# Design review: a nanobody against a DUF7768 domain-containing protein

The starting design is a nanobody that sits on a bacterial DUF7768 domain-containing protein, with CDR2 against a helix and CDR3 along a neighbouring strand. All structures and binding outcomes here are computed, not measured. Residues are numbered sequentially along each chain, not by an antibody scheme.

Target: MKLIYVASPYAGDIEQNTAFARKACRHVMNEGHAFFAPHLLYPQLLDDSNPQERQAGLDMGLAMLPRCDELWCYGDRISHGMHLEIEEAARIGIPVRRVMEQENGFVIGRAKGTEPAEAPQQAMRMA

Starting design: EVQLVESGGGVVQPGRSLRLSCAASGFTISDYWMHWVRQAPGKGLEWIGNILTDGIKFYNPSLKSLVTISRDDSTNTLYLQMNSLRAEDTAIYYCARNLDEDIFVIVPTLDSLYWGKGTLVTVSS

Predicted starting complex, target first:
Amino acid sequence: MKLIYVASPYAGDIEQNTAFARKACRHVMNEGHAFFAPHLLYPQLLDDSNPQERQAGLDMGLAMLPRCDELWCYGDRISHGMHLEIEEAARIGIPVRRVMEQENGFVIGRAKGTEPAEAPQQAMRMA
Amino acid sequence: EVQLVESGGGVVQPGRSLRLSCAASGFTISDYWMHWVRQAPGKGLEWIGNILTDGIKFYNPSLKSLVTISRDDSTNTLYLQMNSLRAEDTAIYYCARNLDEDIFVIVPTLDSLYWGKGTLVTVSS
């Protein structure tokens, strides 16, 4: 069981986006994982129309990201908030997956093997 | 058969700009997520950014104002533009590809990339 940071759109049509986020979290659960969905949690506690509280919610969600095993990014578009979450995950080395909705539900990409080159093992090459 | 060959490195003065190239062969560069990663002396690997198959780009937030990633599909070449270079930008710079053709892993762990050979950039006066 992994802990998955769930990223999906929130701003705009909040009711539709919240319903979509719940579907995304259900999909994570069906895959056998726990989830953390800050955009389902913090708007219940903070005034999202107050810019300082909205920023605090984003900051608090991002503070949990290092505790998660992966970030799963749901939806056809990558919103500004999702963009920030993905960039932070990339910076700290948390794997990010893009999950698409299709006729039969959500699809996670699958590996197609090519033989990987080994990453260079480098101690110190420069003075 | 899959190859990534970086070029354009060398010694450059602080404050200057430099463009690195990564020539890809054995696959079509637009079918994969492509990355730039660097390793400074005595440091671990540092992810710089990537470009997805649909052209969306992500950057390390600490480098975002200094770098630009681009891709030329007609020449199967990935580029890294670096501006206002500083001594701390001295590193070996690597081009890397996701192991999968799928676009569903945006930033993999280091062991899930196919790595180029690297090109050395030395920023020194």
């Amino acid at each position: 069981m992994k802990l998955i940071y769930v990223a999906s759109p929130y701003a705009g049509d909040i009711e539709q986006n919240t319903a979509f986020a719940r579907k995304a979290c259900r999909h994570v659960m069906n895959e056998g994982h726990a989830f953390f969905a800050p955009h389902l949690l913090y708007p219940q506690l903070l005034d999202d129309s107050n810019p300082q509280e909205r920023q605090a919610g984003l900051d608090m969600g991002l503070a949990m990201l290092p505790r998660c095993d992966e970030l799963w990014c749901y939806g056809d578009r990558i919103s500004h908030g999702m963009h920030l979450e993905i960039e932070e995950a990339a910076r700290i080395g948390i794997p990010v997956r893009r999950v698409m909705e299709q006729e039969n539900g959500f699809v996670i990409g699958r590996a197609k093997g090519t033989e990987p080159a080994e990453a260079p093992q480098q101690a110190m090459r420069m003075a | 058969e899959v190859q990534l060959v970086e070029s354009g490195g060398g010694v450059v003065q602080p404050g200057r700009s430099l463009r690195l190239s990564c020539a890809a062969s054995g696959f079509t560069i637009s079918d994969y997520w492509m990355h730039w990663v660097r390793q400074a002396p005595g440091k671990g690997l540092e992810w710089i950014g990537n470009i997805l198959t649909d052209g969306i780009k992500f950057y390390n937030p600490s480098l975002k104002s200094l770098v630009t990633i681009s891709r030329d599909d007609s020449t199967n070449t990935l580029y890294l533009q670096m501006n206002s270079l500083r001594a701390e930008d001295t590193a070996i710079y690597y081009c890397a590809r996701n192991l999968d053709e799928d676009i569903f892993v945006i930033v993999p762990t280091l062991d899930s990339l196919y790595w180029g050979k690297g090109t050395l950039v030395t920023v020194s006066s």

In CDR2, Phe58 rests against target Ile78, His83, Ile86 and Glu87. Binder Lys57 and Tyr59 make backbone hydrogen bonds to target His83 and Glu87, and binder Asp54 forms a salt bridge with target Arg98. Framework residues Trp47, Asn60, Pro61 and Lys64 cover target Glu87, Ala90 and Arg91. In CDR3, Phe104, Ile106 and Val107 pair backbone to backbone with the target strand at Val96 and Arg98.

Each variant is compared with the reference, the best design so far, beginning with this one.

## 1. I56E and I103S

Grafting I56E and I103S onto the reference loosens its predicted grip. In the reference, binder Ile56 grazes target Ile78, His83 and Arg98, while binder Ile103 has no lasting contact. Both changes replace hydrophobic side chains with polar ones, but the variant cannot be placed reliably, so the cause stays open.

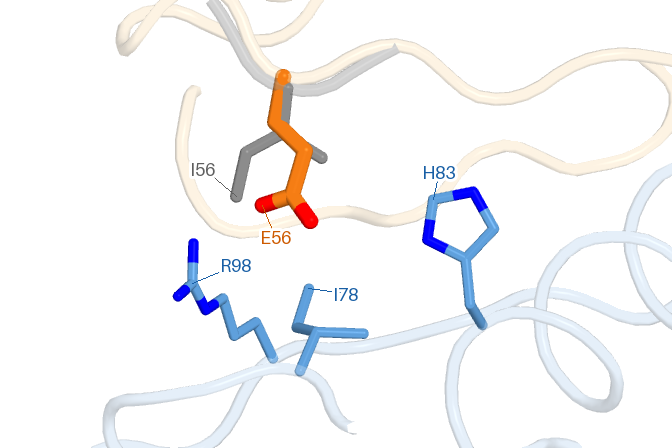
I56E laid onto the reference pose near target Ile78, His83 and Arg98, with the old side chain gray, the new one orange and target residues blue. Throughout, dashed lines are the polar contacts of just the one model drawn; some don't hold up in repeat predictions, and the text doesn't count them.

## 2. R97L and V105L

Predicted affinity after R97L and V105L stands below that of the reference. Binder Arg97, at the base of CDR3, has no steady target partner, and binder Val105 only brushes target Val96 and Arg97. The variant has no dependable pose, and these sparse contacts do not explain the loss.

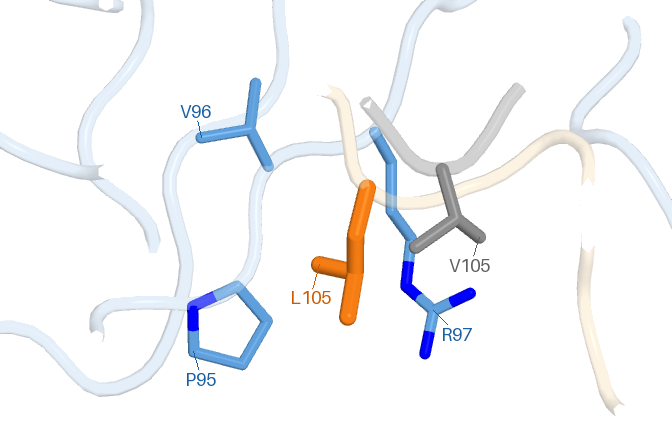
V105L laid onto the reference pose beside target Pro95, Val96 and Arg97.

## 3. I56T and V105I

With I56T and V105I included, the binder is expected to underperform the reference. Both original residues touch the target lightly. The replacements keep their beta-branching, making position 56 more polar and 105 larger, yet no convincing pose emerges to show which matters.

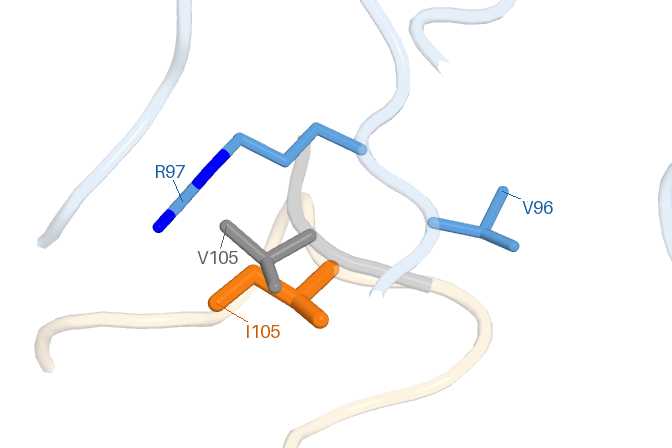
V105I beside target Val96 and Arg97.

## 4. T53N and K57T

Adding T53N and K57T leaves the modelled grip about the same, and neither is kept. Binder position 53 has no steady contact before or after. Although the pose shifts, binder Thr57 retains the hydrogen bond to target His83, probably because a backbone bond depends little on the side chain.

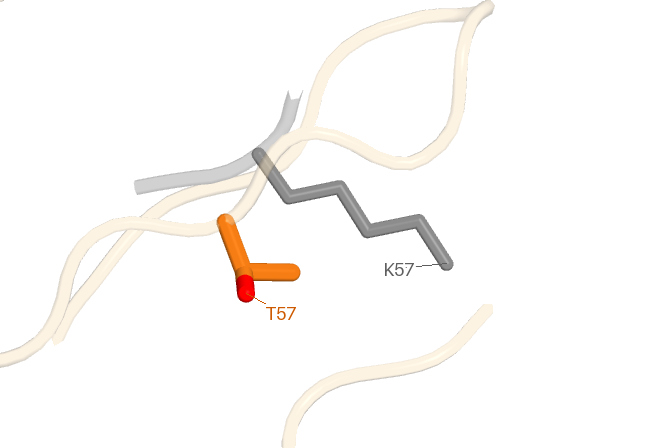
K57T, with no target residue close enough to be drawn.

## 5. I56E and V107I

Computed affinity after I56E and V107I falls below that of the reference. There, binder Val107 lies against target Ala90 and bonds to the backbone of target Val96, while binder Ile56 is peripheral. Without a trustworthy pose, the effects of the new charge and the added bulk cannot be separated.

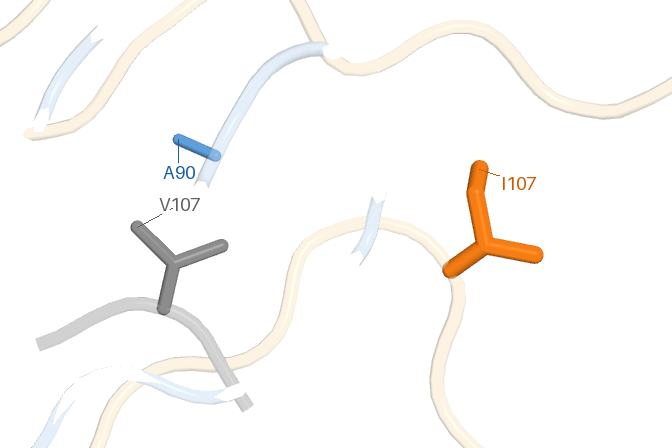
V107I laid onto the reference pose beside target Ala90.

## 6. I56E and V105I

As long as it carries I56E and V105I, the binder is predicted to trail the reference. Binder Ile56 and Val105 only skim the target, and the variant again has no reliable placement. Glu56 recurs in several weaker variants, which makes it a suspect, though it is not tested alone.

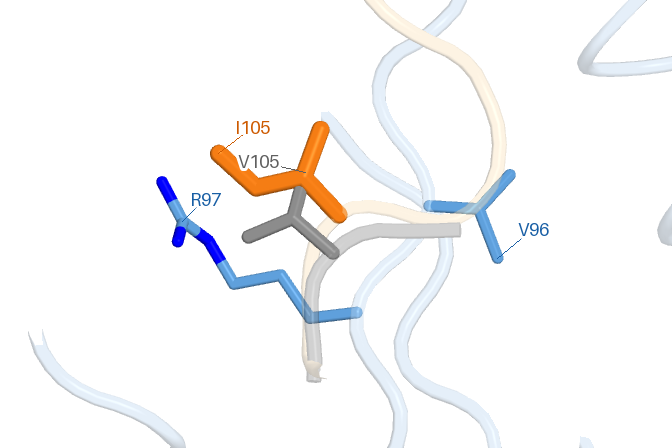
V105I laid onto the reference pose beside target Val96 and Arg97.

## 7. W33Y and Y114N

Grafting W33Y and Y114N onto the reference greatly improves its predicted grip, and this variant becomes the reference. In CDR1, Trp33 has no steady contact, whereas Tyr33 hydrogen-bonds to target Arg98 in a shifted pose. Binder position 114 gains no lasting contact. Tyrosine's hydroxyl can accept a hydrogen bond from arginine, a plausible source of the gain, although either change could contribute.

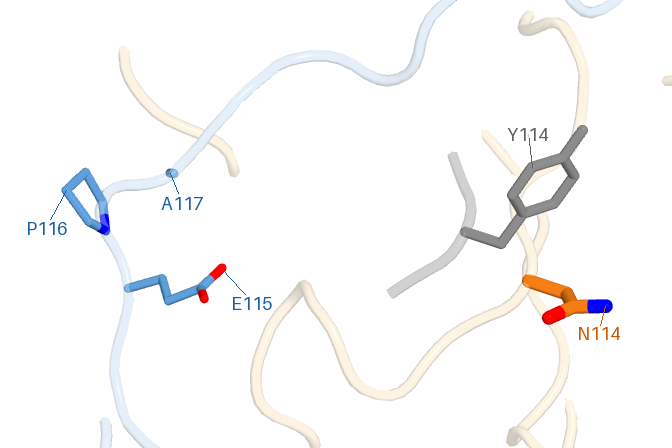
Y114N near target Glu115, Pro116 and Ala117.

## 8. S112E and N114Y

Predicted affinity after S112E and N114Y stands above that of the reference, and both are carried forward. Where binder Ser112 has no partner, Glu112 forms a salt bridge with target Arg97 and leans on target Ala111. The restored binder Tyr114 makes no steady contact, so charge pairing is the likelier explanation. As the pose shifts, binder Asn60 meets target Arg91, binder Asp54 loses its bridge to target Arg98, and binder Lys64 stops packing against target Glu87.

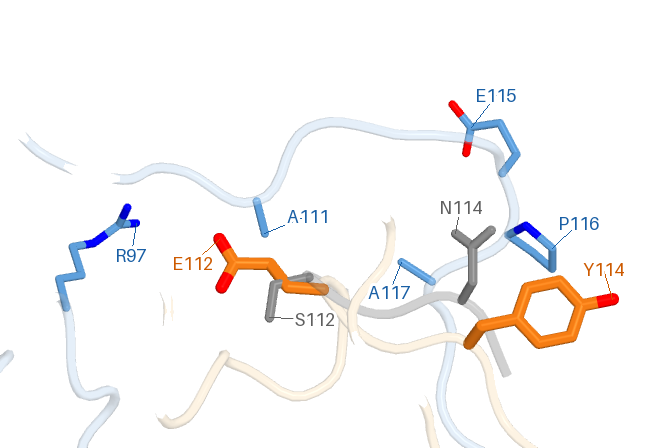
S112E and N114Y with target Arg97, Ala111, Glu115, Pro116 and Ala117.

## 9. V105E and E112S

With V105E and E112S, the binder is expected to fall short of the reference. Binder Ser112 gives up the salt bridge to target Arg97, and binder Glu105, like the valine it replaces, only brushes that arginine. The pose shifts and binder Asp54 regains target Arg98, but an acid at 105 does not appear to substitute for one at 112.

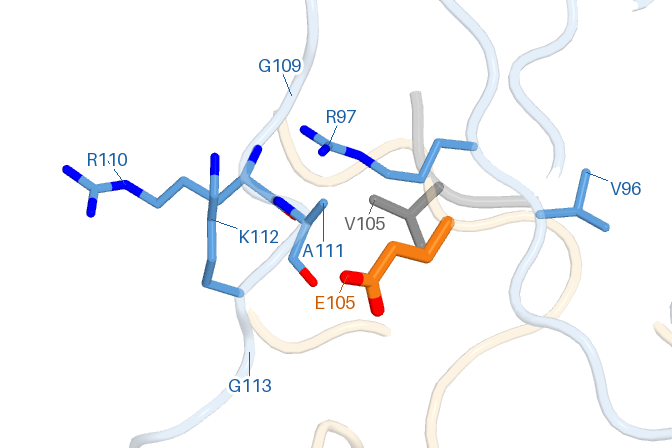
V105E with target Val96, Arg97 and the loop from Gly109 to Gly113.

## 10. D100N and V107I

Introducing D100N and V107I tightens the modelled grip, making this variant the reference. Binder Ile107 keeps valine's backbone bond and its packing against target Ala90 and Val96, and also reaches target Ile86 and Pro95. The extra carbon plausibly fills this hydrophobic patch better. Binder position 100 trades its hydrogen bond and packing with target Lys112 for contact with target Thr114, and may share the credit.

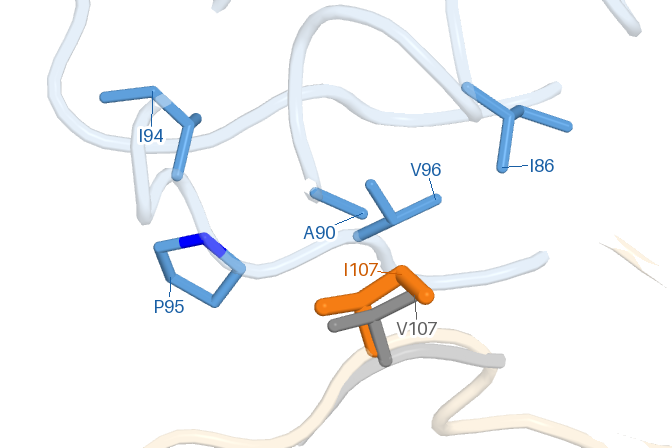
V107I among target Ile86, Ala90, Ile94, Pro95 and Val96.

## 11. Y59K and I107V

Computed affinity after Y59K and I107V sits below that of the reference. Binder Lys59 preserves the backbone hydrogen bond to target Glu87, while binder Val107 no longer reaches target Ile86 and Pro95. The reduced packing is the visible difference, though removing the aromatic ring may also cost something.

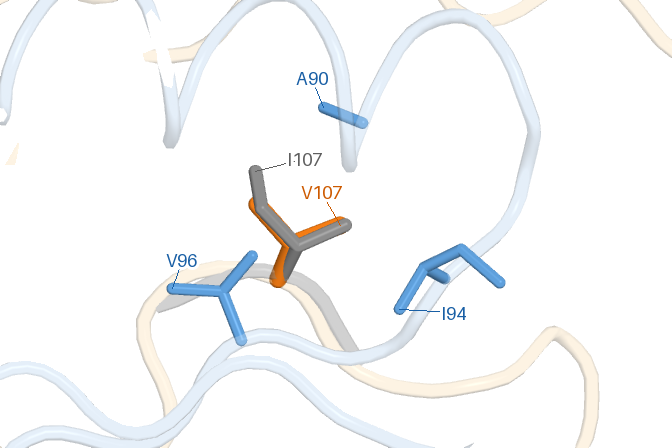
I107V, with the old binder laid onto the new pose, near target Ala90, Ile94 and Val96.

## 12. D102G and E112S

As long as D102G and E112S are included, the binder is predicted to lag far behind the reference. Binder Asp102 only grazes target Arg110, but binder Glu112 holds the salt bridge to target Arg97. Losing that pair while glycine loosens CDR3 could explain the drop, although the variant offers no reliable pose to confirm it.

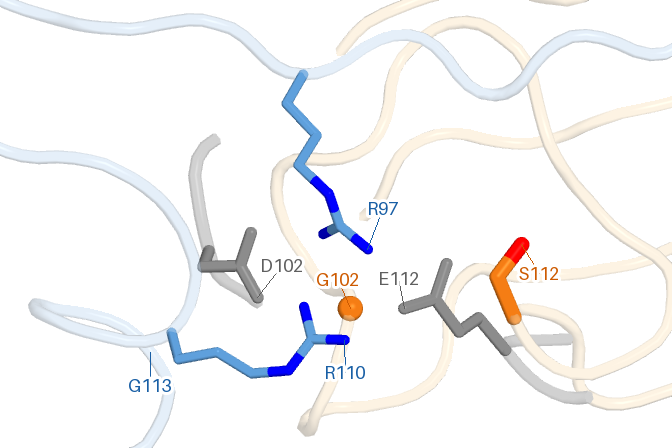
E112S and D102G laid onto the reference pose near target Arg97, Arg110 and Gly113.

## 13. Y59W and D102E

Grafting Y59W and D102E onto the reference sharply weakens its predicted grip. Binder Trp59 loses the backbone hydrogen bond to target Glu87, and the adjacent binder Asn60 comes off target Arg91. Binder Glu102 remains marginal, near target Gly109 and Arg110. The larger ring may displace this stretch of backbone from the helix, something lysine does not appear to do.

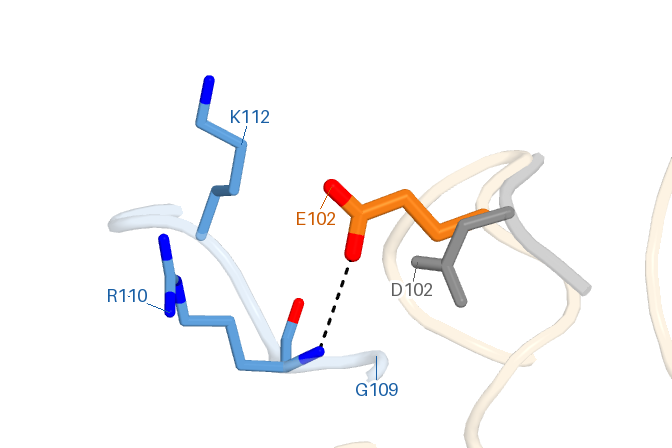
D102E, with the old binder laid onto the new pose, near target Gly109, Arg110 and Lys112.

## 14. N100H and I107L

Modelled affinity after N100H and I107L stands far below that of the reference. Binder His100 still meets target Thr114. Binder Leu107 keeps the backbone bond but contacts target Ala89 instead of Ile86, the pose shifts, and binder Asn60 loses target Arg91. Leucine matches isoleucine in size, so branching may matter here, though the histidine cannot be ruled out.

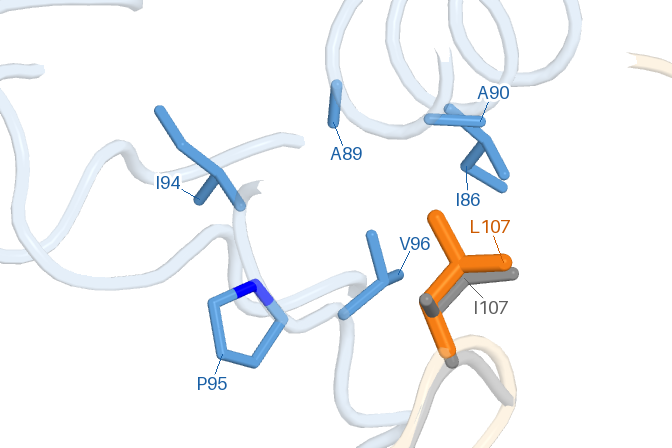
I107L, with the old binder laid onto the new pose, among target Ile86, Ala89, Ala90, Ile94, Pro95 and Val96.

## 15. Y33D and I107V

With Y33D and I107V, the binder is expected to underperform the reference by a wide margin. Binder Val107 again loses target Ile86 and Pro95. Binder Tyr33 touches target Arg98 only lightly in this reference, and Asp33 makes no steady contact despite its complementary charge. The tyrosine may help shape the binding surface, since the contacts alone do not explain so large a fall.

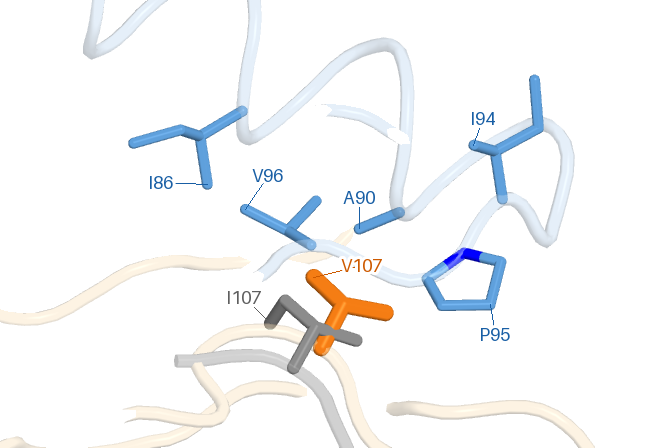
I107V, with the old binder laid onto the new pose, among target Ile86, Ala90, Ile94, Pro95 and Val96.

## 16. I107V and L110P

Adding I107V and L110P loosens the computed grip. Binder Val107 gives up the same hydrophobic contacts, while binder position 110 goes from no steady contact to brushing target Met124. Poorer packing at 107 would fit the result, though proline may also constrain CDR3.

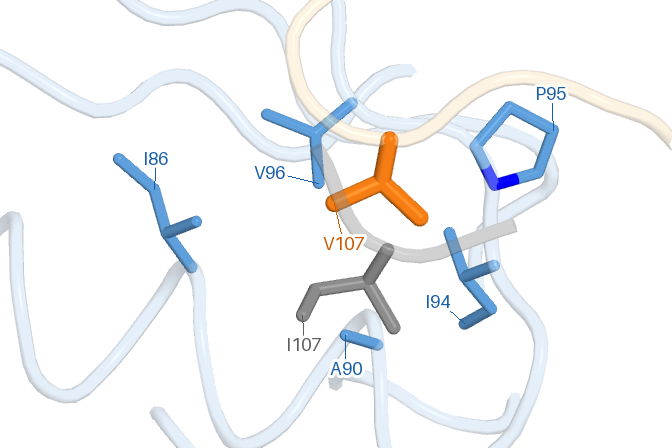
I107V among target Ile86, Ala90, Ile94, Pro95 and Val96.

## 17. I56E and I107V

Predicted affinity after I56E and I107V drops far below that of the reference. The pose shifts, and binder position 56 exchanges a light touch on target His83 for a salt bridge with target Arg54. Binder Val107 leaves the strand to graze target Pro51, Gln52 and Gln55, and binder Lys57 loses its bond to target His83. The new charge pair apparently cannot make up for the disrupted site.

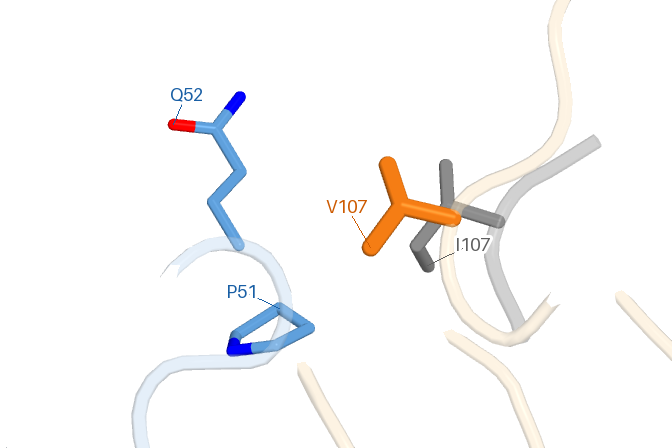
I107V, with the old binder laid onto the new pose, near target Pro51 and Gln52.

## The best design and what the target wants

The best design is variant 10, which differs from the start by W33Y, D100N, V107I and S112E. It is predicted to bind far better than the start, and its interface is modelled with confidence.

Final design: EVQLVESGGGVVQPGRSLRLSCAASGFTISDYYMHWVRQAPGKGLEWIGNILTDGIKFYNPSLKSLVTISRDDSTNTLYLQMNSLRAEDTAIYYCARNLNEDIFVIIPTLDELYWGKGTLVTVSS

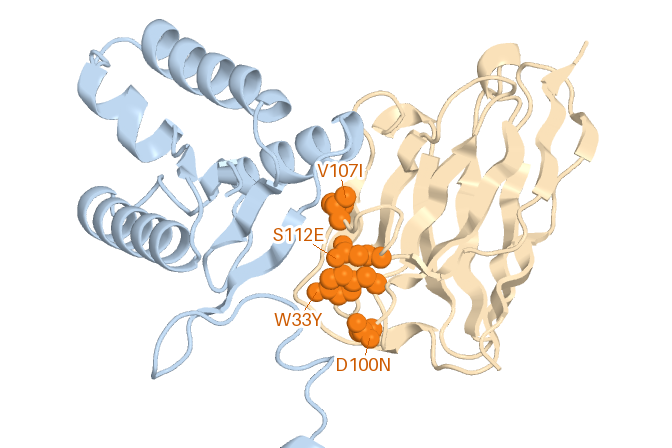
The final complex, with the target pale blue, the binder pale orange and side chains that differ from the start as orange spheres.

The predictions favor a binder that holds both the target helix from His83 to Arg91 and the target strand from Val96 to Arg98. On the helix, binder Phe58 supplies aromatic packing, supported by Trp47, Asn60 and Pro61, while binder Lys64 pairs with target Glu87. On the strand, binder Phe104 and Ile106 combine backbone pairing with hydrophobic contact. These positions are not varied, so their roles rest on the modelled structure alone.

Among the varied binder positions, the predictions favor isoleucine at 107 for the patch formed by target Ile86, Ala90, Pro95 and Val96, glutamate at 112 opposite target Arg97, and tyrosine at 33. Asparagine at 100 accompanies a gain, and position 57 tolerates threonine.

Because the changes come in pairs, each preference is an inference. On that basis, the predictions favor keeping binder Ile56, Tyr59, Asp102 and Val105, and avoiding an acid at 33 or 56, tryptophan at 59, valine or leucine at 107, and loss of the charge at 112.